Residue replacements in a minibinder against a bacterial DUF4258 domain-containing protein

The target is a bacterial DUF4258 domain-containing protein.

Target sequence: MRTIEKTIRLSAHAASYIPKRGFTVEEVEETIRTSEWEPAELRRVQSKKNFPFHNLWNGHYYETKQVHPIFVEEDEIIVITVLTYYF

Starting binder sequence: QTLEEYQKQLEELAKRGITAELEDPDTFVIRTDGAVYDQALPFDPEFREKNVDEMYALIKKHVPGVTREDMQIIFNAAPELGKALAEELANQ

Backbone model:
Amino acid sequence: MRTIEKTIRLSAHAASYIPKRGFTVEEVEETIRTSEWEPAELRRVQSKKNFPFHNLWNGHYYETKQVHPIFVEEDEIIVITVLTYYF
Amino acid sequence: QTLEEYQKQLEELAKRGITAELEDPDTFVIRTDGAVYDQALPFDPEFREKNVDEMYALIKKHVPGVTREDMQIIFNAAPELGKALAEELANQ
């Protein structure tokens, strides 16, 4: 059972990619709280969720944005980075 | 294999519609006609094969002629190019 109601915080590194990758803090939090957790390298954890997009990203139209946080769970959940996939 | 040889391999993929470029020393961006991916560079061999499999499954939806070996080329080249960039930045 996942830890309920832990605070989720983005590291400065993860937050710095918001303009370049186009995810939001809300999408990151929703992904972590509602999608299955899987092991990632370096003893980290990952989760993925697809969001409807139907918009332009860097001049190209995409239907869907996948938000893919990689994080660690300690006293709080710390997001190390966020990867994105537009398709 | 040399950095030049890795770069040539990526250039050949780019001619086939798969562009793979460093965003920073630990992140690669893969672009096709219908998709853009940010990918963290894996250094753990246990996870590399899984990441190659996942990327192949995603990319082949957009580039039908792509092979798993094409993705392996990216995942072999990216860590070495990222390492070289990190060393270059440390010397500035």

All structures and effects described here are computed predictions, without experimental confirmation.

1. With N51K, the binder is predicted to grip the target better than the starting design does. Asn51, in the binder's second helix, has no stable partner, whereas the longer lysine just reaches target His68. Elsewhere, binder Ala35 and Val36 come to rest against target Phe87 and Tyr62, respectively, and binder Asp38 gains a hydrogen bond to the backbone of target Thr84. The benefit may therefore lie in a better-seated third strand. This design becomes the running best.

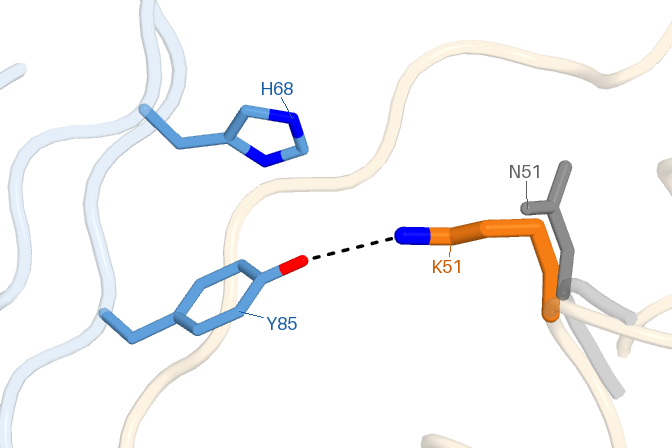
N51K, with the old side chain in gray, the new one in orange, and target His68 and Tyr85 in blue. In every panel, a dashed line is a polar contact in that particular model; the text goes by what most predictions agree on, which may be fewer bonds.

2. Once F47N is introduced, the binder is expected to bind more loosely than the running best. Phe47, also in the second helix, lies against target Ala40 and Glu41, but asparagine retains only Glu41. The salt bridge from binder Glu54 to target Lys48 disappears too. A small polar amide probably cannot cover this stretch of strand as a broad ring does, and Phe47 stays.

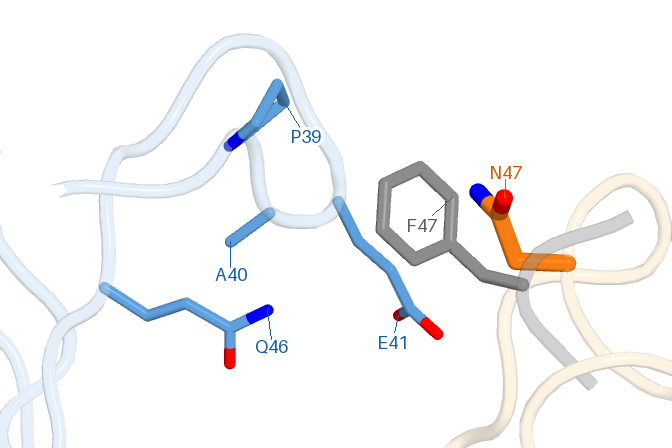
F47N beside target Pro39, Ala40, Glu41 and Gln46.

3. For the A40Y design, we would expect stronger binding than for the running best. Ala40 of the binder's third strand meets only target Leu83, while tyrosine keeps that contact and extends to target Ile70. The ring plausibly covers hydrophobic surface that a methyl group cannot reach. The replacement is carried forward.

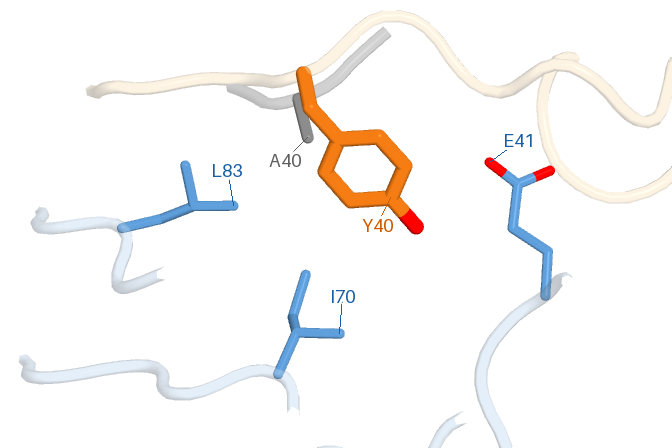
A40Y with target Glu41, Ile70 and Leu83.

4. Taken on its own, V36T appears to weaken predicted binding relative to the running best. Binder Val36 pairs its backbone with that of target Tyr86 and packs against both this residue and target Tyr62. Threonine preserves the backbone hydrogen bond and the Tyr62 contact but loses the packing against Tyr86. Since the side chains are similar in shape, the likely cost is a hydroxyl where the aromatic surroundings prefer a methyl. Valine is retained.

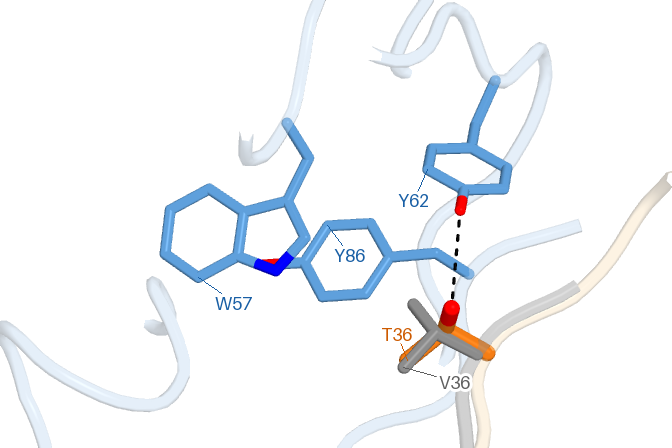
V36T near target Trp57, Tyr62 and Tyr86.

5. F43L is predicted to give a far poorer binder than the running best. Phe43, in a binder loop, rests against target Glu41 and Leu42 and hydrogen-bonds to Glu41 through its backbone. Leucine keeps only the hydrogen bond. Its branched shape may sit awkwardly in this loop, but the lost contacts alone do not establish why the penalty is so large. The replacement is discarded.

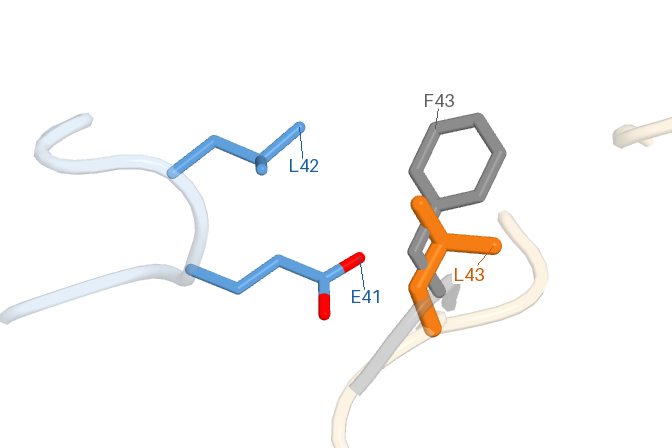
F43L alongside target Glu41 and Leu42.

6. Set against the running best, Y37W comes out far worse in computed binding. Binder Tyr37, in the third strand, lies against target Tyr85. With tryptophan, the binder can no longer be placed reliably, so no new contacts can be described. One possible reading is that the larger indole does not fit beside the paired strands. Tyr37 remains.

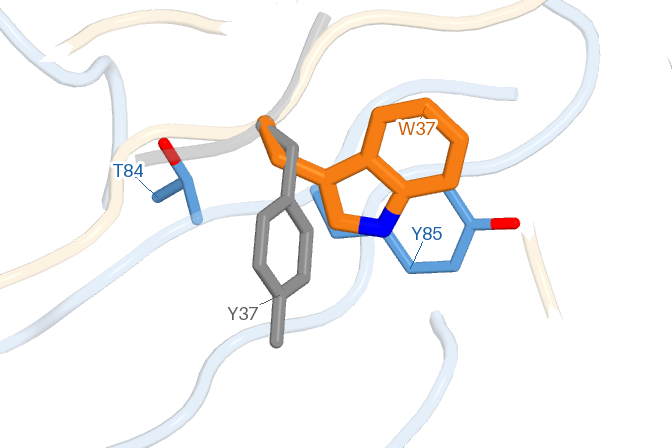
Y37W with target Thr84 and Tyr85.

7. With E23D, the modelled grip on the target is worse than that of the running best. Glu23, in the binder's first strand, packs along target Lys20 and forms a salt bridge with target Arg21. Aspartate forms salt bridges with both but gives up the packing. The extra methylene of glutamate may thus be worth more than another charge pair on this target helix. Glutamate is kept.

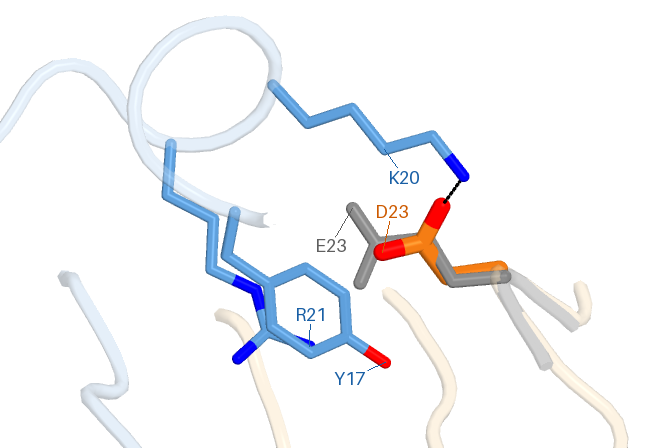
E23D beside target Tyr17, Lys20 and Arg21.

8. Once D38G is introduced, the binder is predicted to bind far more loosely than the running best. From the third strand, Asp38 forms a salt bridge with target Arg21, packs against it and target Leu83, and hydrogen-bonds to target Thr84. Glycine keeps only the backbone pairing with Thr84, and binder Phe43 also loses touch with target Leu42. New contacts from binder Glu23 to target Tyr17 and binder Tyr40 to target Arg44 do not compensate. The carboxylate seems to anchor the strand, and it stays.

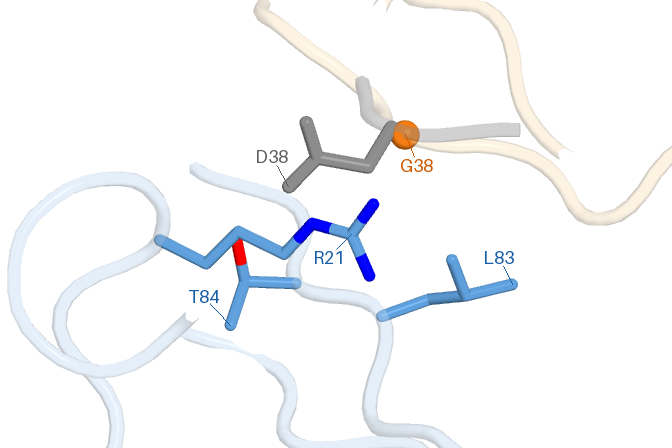
D38G with target Arg21, Leu83 and Thr84.

9. For the F47L design, we would expect much weaker binding than for the running best. Binder Phe47 covers target Ala40 and Glu41, whereas the leucine design yields no trustworthy arrangement of the complex. Together with F47N, this suggests that the flat ring matters and that hydrophobicity alone is insufficient. The contacts do not explain why leucine fares worse than asparagine. Phenylalanine is again retained.

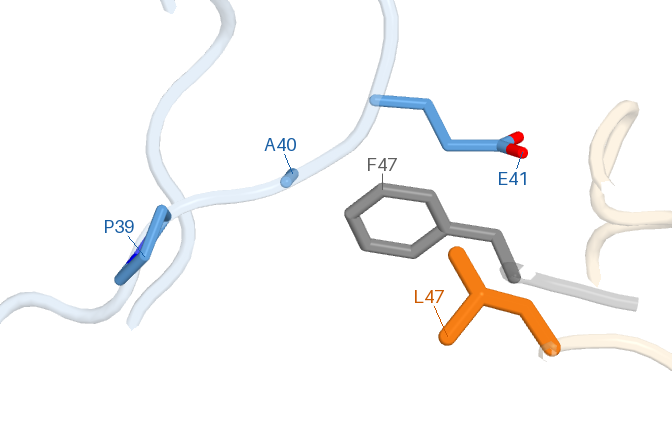
F47L near target Pro39, Ala40 and Glu41.

10. Taken on its own, A35G appears to improve predicted binding over the running best. Ala35, in the binder's third strand, leans on target Phe87, while glycine only grazes target Tyr62, Tyr86 and Phe87. However, binder Tyr37 now reaches Phe87, and binder Gln39 and Lys51 gain hydrogen bonds to target Tyr85. Removing the methyl group, or freeing the backbone, may let neighboring residues settle against the target's aromatic end. The replacement joins the running best.

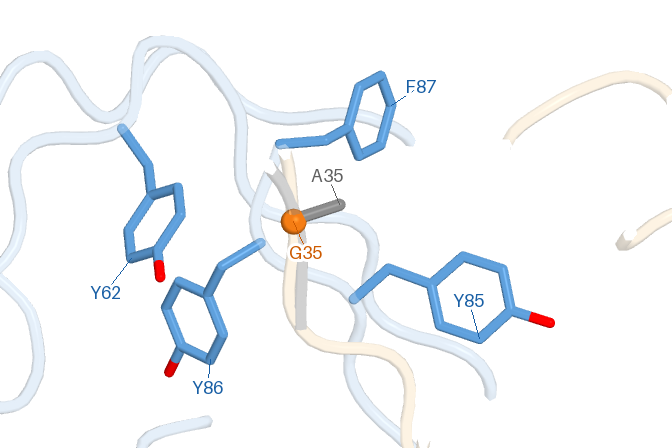
A35G with target Tyr62, Tyr85, Tyr86 and Phe87.

11. K51S is predicted to make a far poorer binder than the running best. Binder Lys51 hydrogen-bonds to target Tyr85, despite lying near the like charge of target Lys48. Serine finds no lasting partner, the binder shifts on the target, and binder Phe43 parts from target Leu42. As with the original asparagine, the side chain is probably too short to span the gap from the helix. Lys51 is kept.

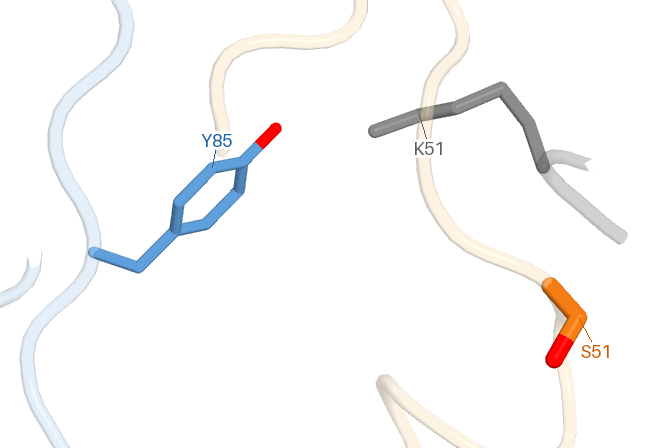
K51S beside target Tyr85.

12. Set against the running best, Q39L comes out about equivalent in computed binding. Gln39, in the binder's third strand, hydrogen-bonds to target Tyr85, and leucine packs against that residue instead. Binder Asp38 meanwhile loses its contact with target Leu83. Tyrosine offers both a hydroxyl and a nonpolar face, so the gains and losses may roughly cancel. The running best keeps glutamine.

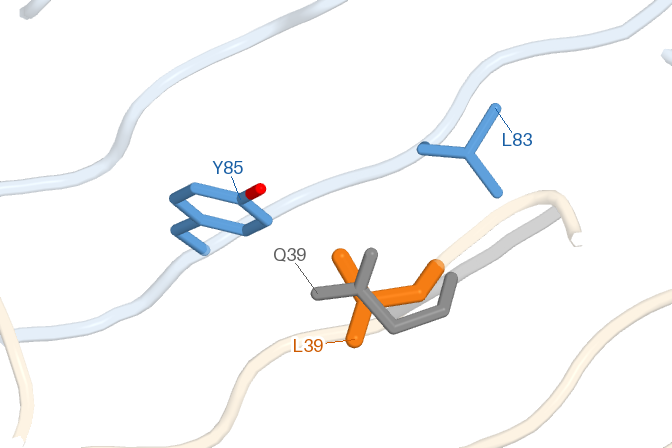
Q39L with target Leu83 and Tyr85.

13. With F43A, the binder is expected to grip the target about as well as the running best. Alanine gives up the packing against target Leu42 but preserves the backbone hydrogen bond to target Glu41. Binder Glu23 also stops packing along target Lys20. The ring thus seems dispensable here, making lost packing an incomplete explanation for F43L, although that design lacks A35G. Alanine is not carried forward.

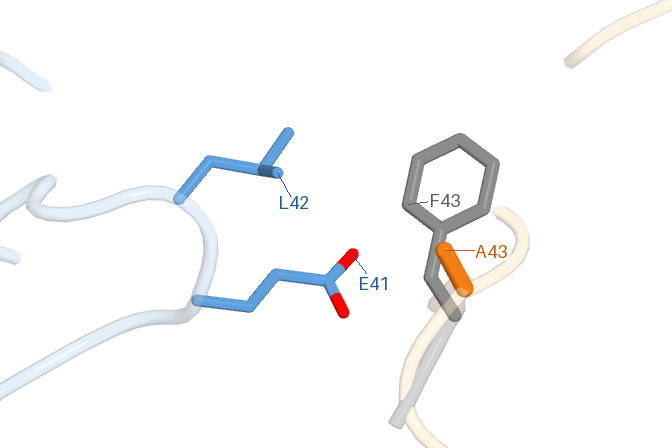
F43A near target Glu41 and Leu42.

14. Once L41I is introduced, the binder is predicted to bind more tightly than the running best. At this binder loop position, leucine and isoleucine alike only brush target Glu41, so the contacts do not explain the gain. Branching closer to the backbone could favor a suitable loop conformation, but this is conjecture. The design becomes the running best.

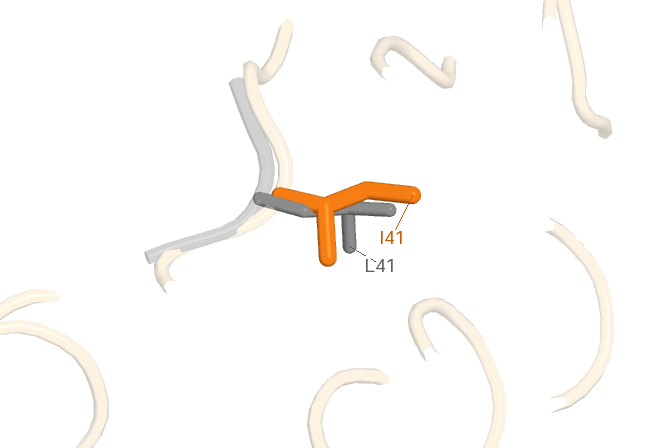
L41I, with no target residue close enough to be drawn.

15. For the F43V design, we would expect binding on par with that of the running best. Like alanine, valine maintains the loop's backbone hydrogen bond to target Glu41 and loses contact with target Leu42. This supports the inference that the backbone matters more here than the ring, while leaving the leucine result unexplained. Phe43 stays in place.

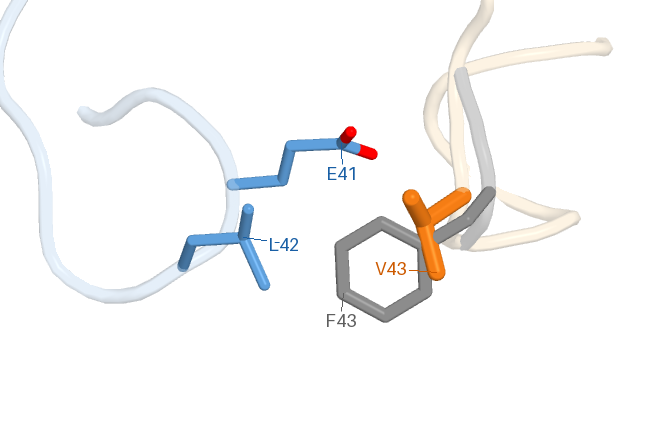
F43V beside target Glu41 and Leu42.

16. Taken on its own, D24R appears neutral for predicted binding relative to the running best. Asp24, in the binder's first strand, hydrogen-bonds to target Tyr17, which arginine merely skims. Binder Glu23 gains a salt bridge with target Lys20, perhaps offsetting the loss. Tolerance of a reversed charge suggests that this position need not be acidic, but the replacement is not adopted.

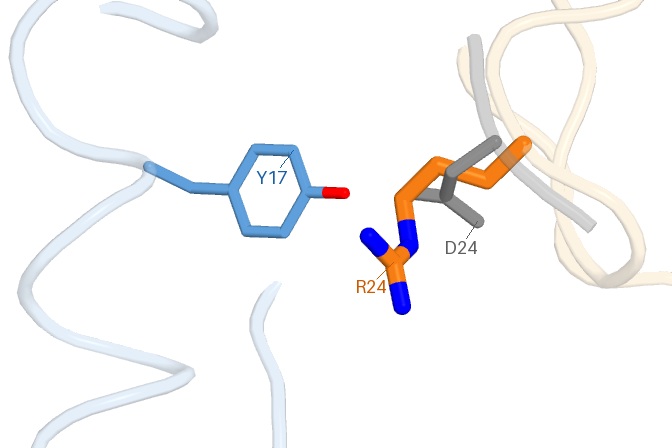
D24R with target Tyr17.

The best design overall is design 14, which carries A35G/A40Y/L41I/N51K and is predicted, with a confidently modelled interface, to bind far better than the starting design.

Final binder sequence: QTLEEYQKQLEELAKRGITAELEDPDTFVIRTDGGVYDQYIPFDPEFREKKVDEMYALIKKHVPGVTREDMQIIFNAAPELGKALAEELANQ

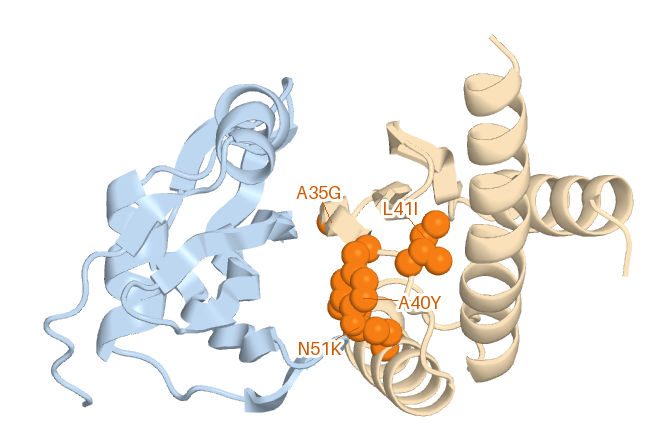
The whole final complex, with the target in pale blue, the binder in pale orange, and the side chains that differ from the start as orange spheres.

The predictions favor a binder whose third strand pairs with the target's terminal strand, through backbone hydrogen bonds from binder Val36 to target Tyr86 and from binder Asp38 to target Thr84. Along that binder strand, they prefer glycine at 35, nonpolar valine at 36, tyrosine at 37 against target Tyr85 and Phe87, aspartate at 38 to engage target Arg21 and Thr84, and a large ring at 40 over target Ile70 and Leu83. Around it, they favor glutamate at binder position 23 for target Lys20 and Arg21, isoleucine at 41, phenylalanine at 47 across target Pro39 to Glu41, and a long lysine at 51 that reaches target Tyr85.

Binder positions 24 and 39 appear more permissive, and 43 accepts alanine or valine, although leucine there is strongly disfavored in the design tested. The other changes to avoid, on these predictions, are adding polarity at 36, enlarging the ring at 37, removing the ring at 47, and shortening the charged side chains at 23, 38 and 51.